# Shaping a nanobody against a DUF6471 domain

A phenylalanine sits at the very end of the target chain, its aromatic ring capping a stretch of loop rich in hydrophobic residues. That loop and neighboring helices form the site considered here, on a DUF6471 domain-containing protein from Phenylobacterium.

Target sequence: MADAQTTEQVRGLLKAALAERRIDYRELASLLGRMGTPFSEAQVAERIDHGEITGAFFTLCCEAIGAPIIHLDF

Starting nanobody: QVQLVESGGGLVQAGGSLRLSCAASGSILELFTSGWYRQAPGKQRELVAAINPEGRIKYADSVKGRFTLSRDNAKNTVYLQMNSLKPEDTAVYYCNVAIFRQYWGQGTQVTVSS

Predicted structure:
């Protein structure tokens, strides 16, 4: 079960990834839209700054900004 | 932001056992691939064992049958039980979580004397 500490940690990770790539919420919304997942800038801002960030949304954002989640090959 | 705290290293005689622990802040260990790497002096850091969110575990060939990786999601902790230790297992052992990059703990020294 995700708790408040985990939610804040995931939020911080996403914000750090965006900052490193100098991608603001406007550009993120555009990138998400090009992947077929339309979000307005306001919806992105609300989801990231105030909402619960699901694993699916986190993964989608990481793909959109070119920072896909690392997986081990077995 | 990602905080990994390792413990359990030390000096042990060959044939002995140690249990390494890595505690993470929050539940990130169940969300992402995590595990242990090691680095001996003058060598590259190498994978020892890793567990994915689905619970599948991968071991380096050199430790299969001797080391056991486990995860306690309630404690946000991953463990490496190391049995039948050999001098060649001597290294700094690092906890790892793989997200969009690899995150590392500070490392804990394991020294196996003959």
């Amino acid at each position: 079960m995700a708790d408040a500490q985990t939610t804040e940690q995931v939020r911080g990770l996403l914000k750090a990834a965006l900052a490193e790539r100098r991608i603001d919420y406007r550009e993120l919304a555009s990138l998400l839209g090009r992947m077929g997942t339309p979000f307005s800038e306001a919806q992105v801002a609300e989801r990231i700054d105030h909402g619960e960030i699901t694993g699916a949304f986190f993964t989608l954002c990481c793909e959109a900004i070119g920072a896909p989640i690392i997986h081990l090959d077995f | 932001q990602v905080q990994l705290v390792e413990s359990g290293g030390g000096l042990v005689q060959a044939g002995g056992s140690l249990r390494l622990s890595c505690a993470a802040s929050g539940s990130i260990l169940e969300l992402f691939t995590s595990g242990w790497y090691r680095q001996a002096p003058g060598k590259q850091r190498e994978l020892v064992a890793a567990i994915n969110p689905e619970g599948r575990i991968k071991y380096a060939d050199s430790v299969k049958g001797r080391f056991t990786l486990s995860r306690d999601n309630a404690k946000n902790t991953v463990y490496l039980q190391m049995n039948s230790l050999k001098p060649e297992d001597t290294a700094v052992y690092y906890c790892n979580v793989a997200i969009f990059r690899q995150y590392w703990g500070q490392g804990t020294q394991v020294t196996v004397s003959s």

All structures and outcomes here come from computation, so each verdict reflects a predicted interface and no measured affinity. Numbering runs sequentially along each chain and follows no antibody scheme. Each round makes its swaps on the incumbent, the best design so far, and is compared with it.

## Round 1: A98P

Binder A98, in CDR3, rests against target I70. With proline there, the design is a poorer predicted binder and has no reliable pose. Proline may strain the backbone beside binder I99, which forms a main-chain hydrogen bond with target I70.

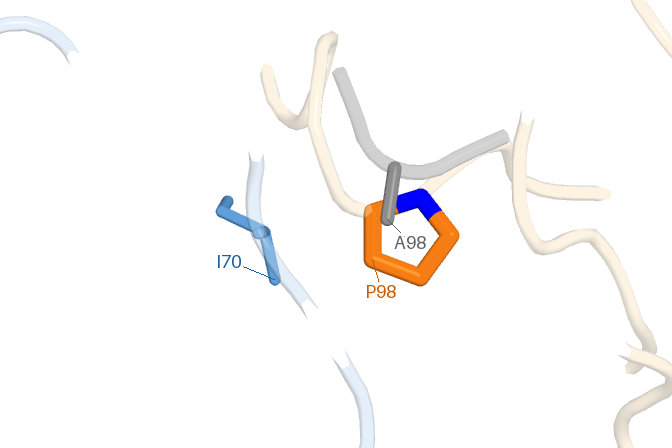
A98P overlaid on the earlier pose near target I70, with the old side chain gray, the new one orange and target residues blue. Throughout, dashed lines are the polar contacts of just the one model drawn; a bond that most other predictions lack is treated as absent in the text.

## Round 2: I28M and R56Y

Binder I28 in CDR1 touches target Q9, while binder R56 in CDR2 lies against the terminal target F74. Together the swaps underperform in silico. The variant cannot be placed with confidence, and neither swap can be singled out.

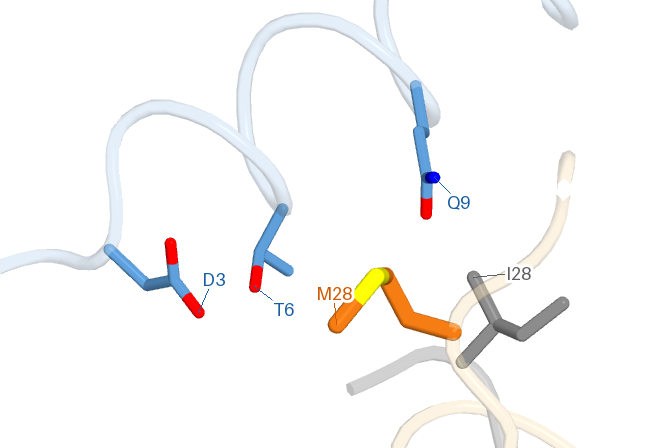
I28M with target D3, T6 and Q9.

## Round 3: S27I and Y103F

The backbone of binder S27 hydrogen-bonds to target T6, and binder Y103 in CDR3 grazes target L13. The modelled interface deteriorates, leaving the pose uncertain. Both swaps remove a hydroxyl, but which matters is unresolved.

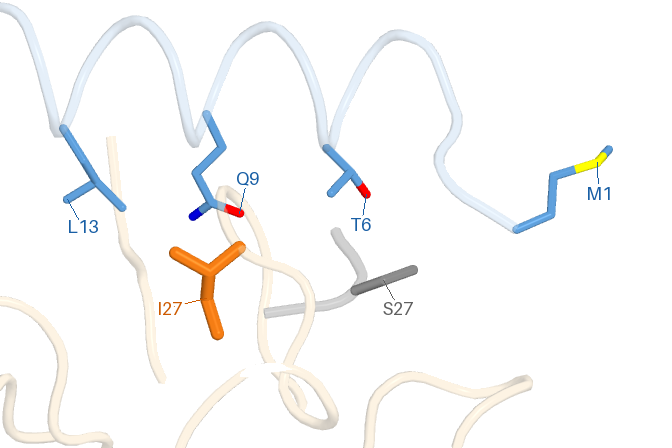
S27I overlaid on the earlier pose, with target M1, T6, Q9 and L13.

## Round 4: T33A

Binder T33, in CDR1, leans on target L72. Trimming it to alanine is predicted to be damaging. No trustworthy pose emerges, though alanine may simply be too short to reach the leucine.

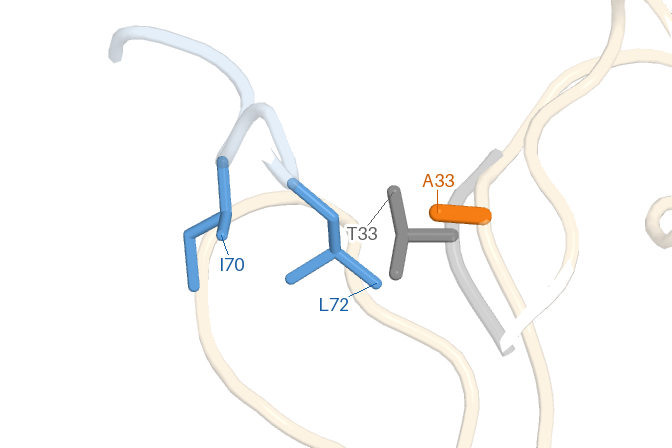
T33A with target I70 and L72.

## Round 5: S27N

Binder S27, whose backbone bonds to target T6, becomes asparagine. The swap is predicted to be tolerated, and the incumbent stays. N27 lies against target T6 without that bond, suggesting that another small polar residue can serve here.

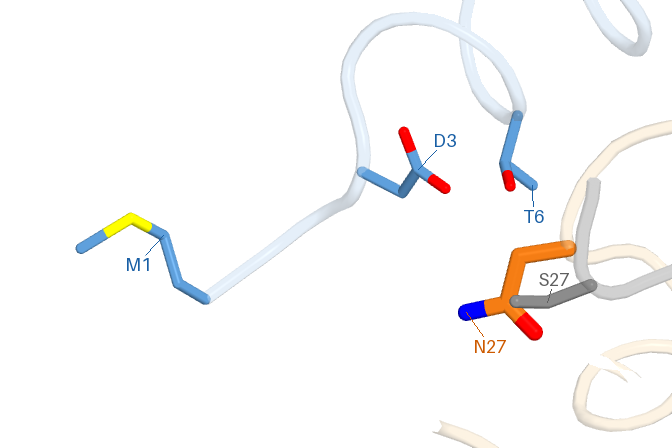
S27N with target M1, D3 and T6.

## Round 6: R101G

Binder R101, in CDR3, forms a salt bridge with target E20. The glycine variant performs about as well in silico and is not kept.

The pose shifts, and G101 only brushes target P68 and I70. Binder L31, F32 and Y37 gain contacts with target A2, G55 and I70, respectively. Binder F32 leaves target I69, binder T33 leaves target L72, and binder I99 loses its main-chain bond. The gains may offset the losses, so the salt bridge's own worth stays unclear.

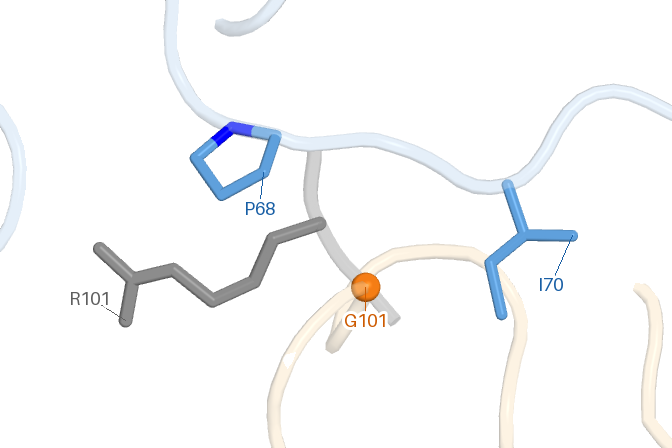
R101G with target P68 and I70, the old binder overlaid on the new pose.

## Round 7: G26L and S27L

Binder G26, in CDR1, skims target Q5, T6 and Q9, and binder S27 bonds to target T6. The double leucine variant is far less likely to bind, by the model, and finds no convincing pose. Bulky, greasy side chains may suit this polar helix face badly.

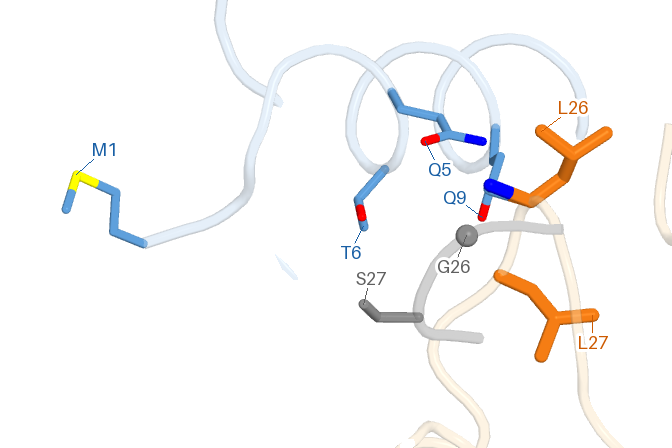
G26L and S27L with target M1, Q5, T6 and Q9.

## Round 8: I99F

Besides its main-chain bond to target I70, binder I99 nestles against target L13 and F58. Phenylalanine makes a much poorer predicted binder, with no dependable pose. The rigid ring may not fit where the branched side chain does.

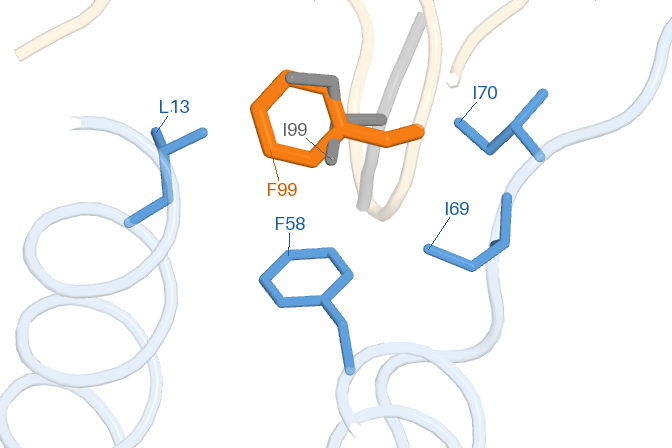
I99F with target L13, F58, I69 and I70.

## Round 9: T33I

Binder T33, resting on target L72, exchanges its hydroxyl for more hydrocarbon. The variant underperforms in silico. Isoleucine seems a natural partner for leucine, and without a credible pose the loss goes unexplained.

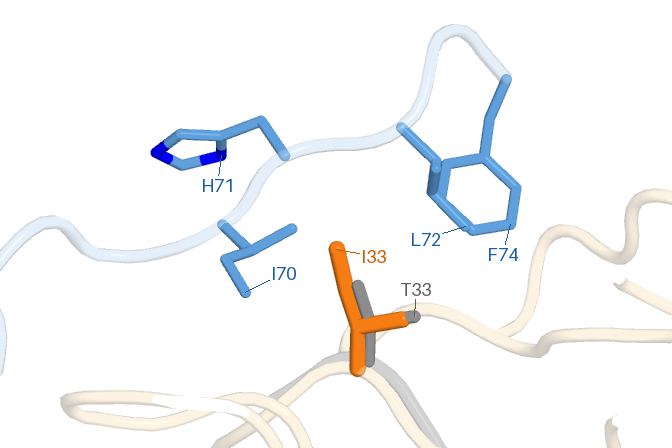
T33I with target I70, H71, L72 and F74.

## Round 10: I28L

Binder I28, against target Q9, becomes its isomer leucine. The modelled interface deteriorates sharply, and the placement is unreliable. Since size is unchanged, branching near the backbone may matter, perhaps for the shape of CDR1.

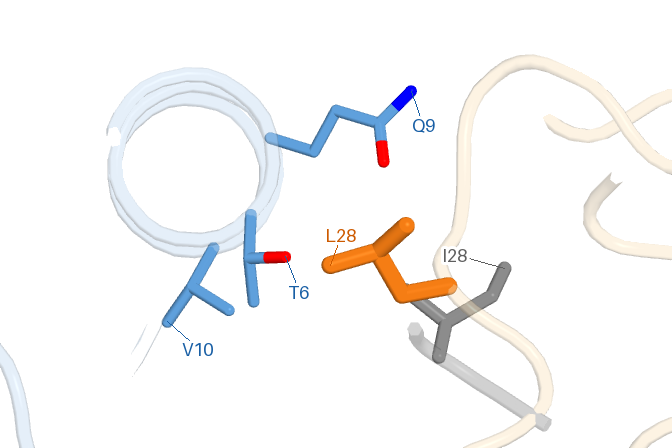
I28L with target T6, Q9 and V10.

## Round 11: G26S

Binder G26 makes only glancing contact with target Q5, T6 and Q9. Serine is predicted to be strongly advantageous, and this design becomes the incumbent.

S26 sits against target T6 and hydrogen-bonds to target Q9, while binder S27 gains a hydrogen bond to target T6. A small hydroxyl side chain probably suits this polar surface, and replacing glycine may also steady the loop.

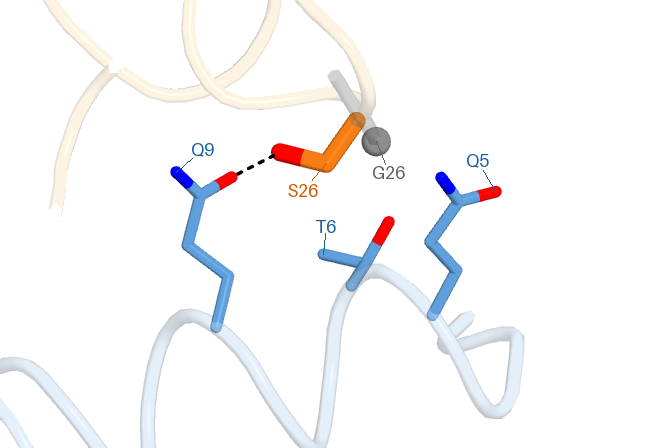
G26S with target Q5, T6 and Q9.

## Round 12: L31V and I99V

Binder L31, in CDR1, hardly reaches target T6. Binder I99 now contacts target F58 and keeps its bond to target I70. Shortening both gives a far poorer predicted binder.

V31 grazes target G55, and V99 retains both interactions. These contacts do not explain so large a drop, and either swap could be responsible.

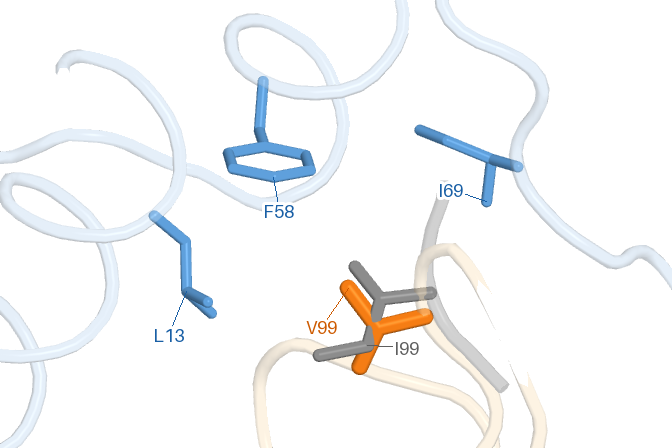
I99V with target L13, F58 and I69.

## Round 13: S26G and I57T

Binder S26 engages target T6 and Q9, while binder I57 in CDR2 just brushes target F74. The pair is predicted to be severely damaging.

G26 returns to glancing contact, although binder S25 picks up hydrogen bonds to target Q9. T57 remains as peripheral as the isoleucine. Given round 11, losing the serine is the likelier cause, but I57T may contribute.

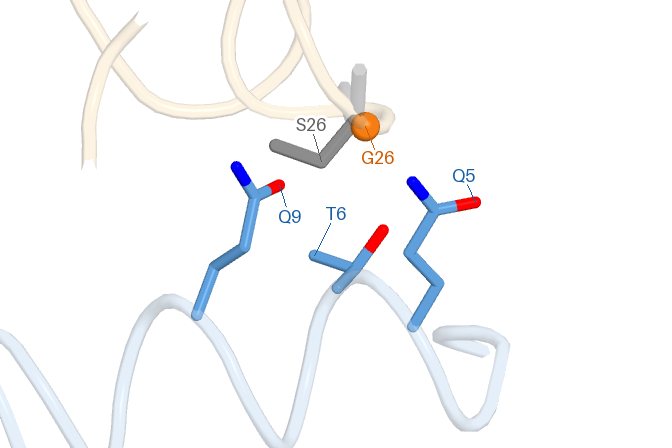
S26G with target Q5, T6 and Q9.

## Round 14: L31W

Binder L31, at the fringe of target T6, becomes tryptophan. The variant outperforms the incumbent in silico and replaces it.

W31 spreads across target T6, V10, T54 and G55, and binder F100 gains contact with target C62. The broad indole probably covers surface that leucine leaves open, including the room beside the target's glycine.

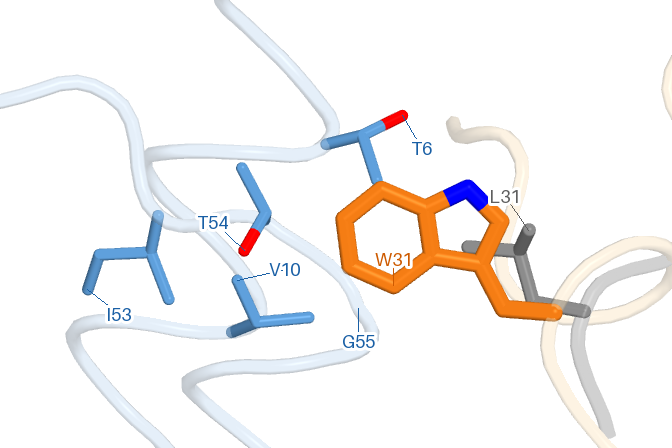
L31W with target T6, V10, I53, T54 and G55.

## Round 15: T33I

With S26 and W31 in place, binder T33 touches target L72 and F74. This time isoleucine is predicted to be tolerated, with no clear gain, so the incumbent stands.

I33 keeps those contacts and adds target H71. The contrast with round 9 suggests that a better-anchored CDR1 can accommodate this swap.

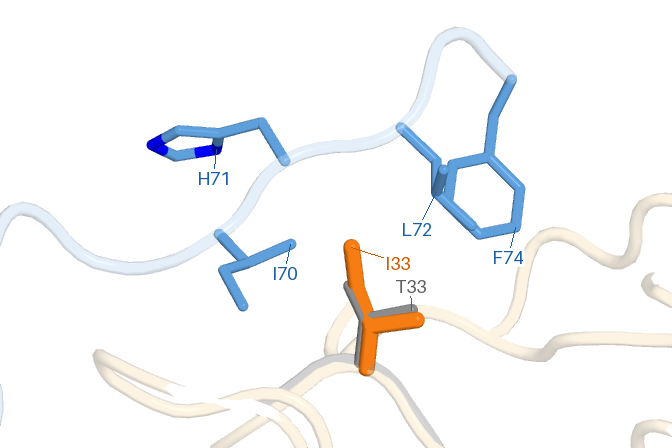
T33I with target I70, H71, L72 and F74.

## Round 16: T33I and F100Y

Binder T33 lies on target L72 and F74. Binder F100, in CDR3, occupies a hydrophobic pocket lined by target L13, A17, F58, C62 and A67. The modelled interface improves, and both swaps pass into the new incumbent.

I33 again reaches target H71. Y100 keeps the ring's contacts and adds a hydrogen bond to the backbone of target L13. Because T33I alone is neutral on this background, tyrosine probably supplies the gain, though the swaps could cooperate.

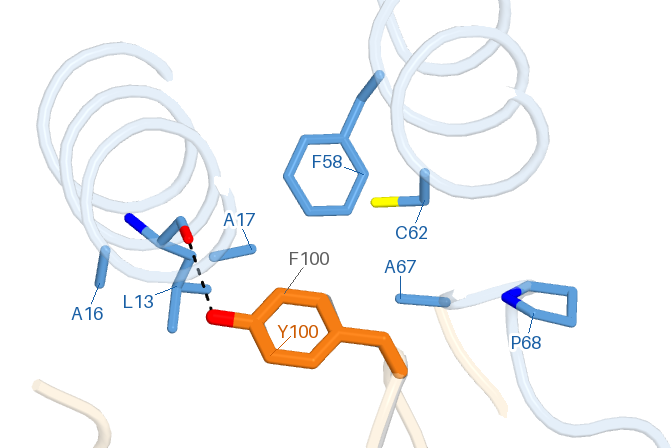
F100Y with target L13, A16, A17, F58, C62, A67 and P68.

## Round 17: Y100V

Binder Y100 fills that pocket and bonds to the backbone of target L13. With valine, the design is much less likely to bind, by the model, and the incumbent remains.

V100 still touches target L13, A17 and F58, but loses the bond and target C62 and A67. Binder F32, K58 and I99 gain contacts, while binder S27 loses a hydrogen bond to target T6, and binder I28 and W31 slip off target Q9 and T54, respectively. An underfilled pocket seems to unsettle CDR1 too.

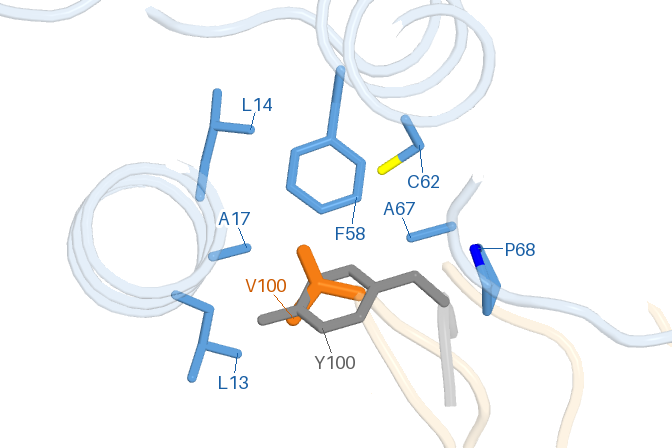
Y100V with target L13, L14, A17, F58, C62, A67 and P68.

## The resulting design

The best design comes from round 16 and carries G26S, L31W, T33I and F100Y. It is a far better predicted binder than the start, with a confidently modelled interface.

Final sequence: QVQLVESGGGLVQAGGSLRLSCAASSSILEWFISGWYRQAPGKQRELVAAINPEGRIKYADSVKGRFTLSRDNAKNTVYLQMNSLKPEDTAVYYCNVAIYRQYWGQGTQVTVSS

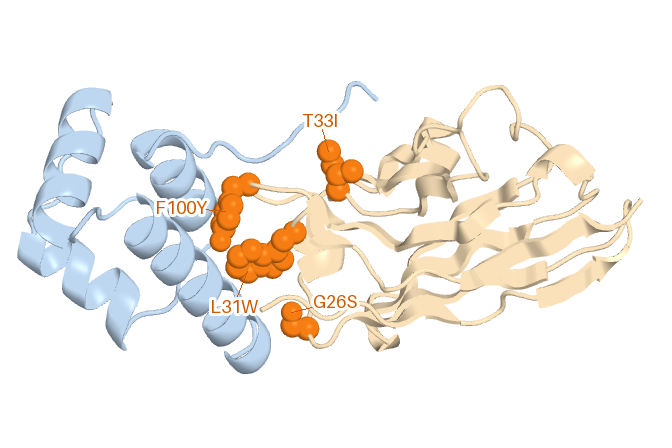
The whole final complex, with the target pale blue, the binder pale orange and side chains that differ from the start as orange spheres.

## What this target wants from a binder

Along the polar helix face of target Q5, T6 and Q9, the predictions favor serine at binder position 26, a small polar residue at 27 and isoleucine at 28. Toward target V10, T54 and G55, they favor the broad ring of tryptophan at binder position 31.

In the hydrophobic center, they favor an aromatic at binder position 100, probably best a tyrosine that can bond to the backbone of target L13. Binder A98 and I99 hold target I70, and binder F32 and I99 cover target F58. Binder position 33 takes threonine or, in the improved background, isoleucine against target L72 and F74. The salt bridge from binder R101 to target E20 appears dispensable if the pose shifts.

On the binder, the predictions disfavor proline at 98, phenylalanine at 99, valine at 100, alanine at 33, leucine at 28, a return to glycine at 26, and paired leucines at 26 and 27.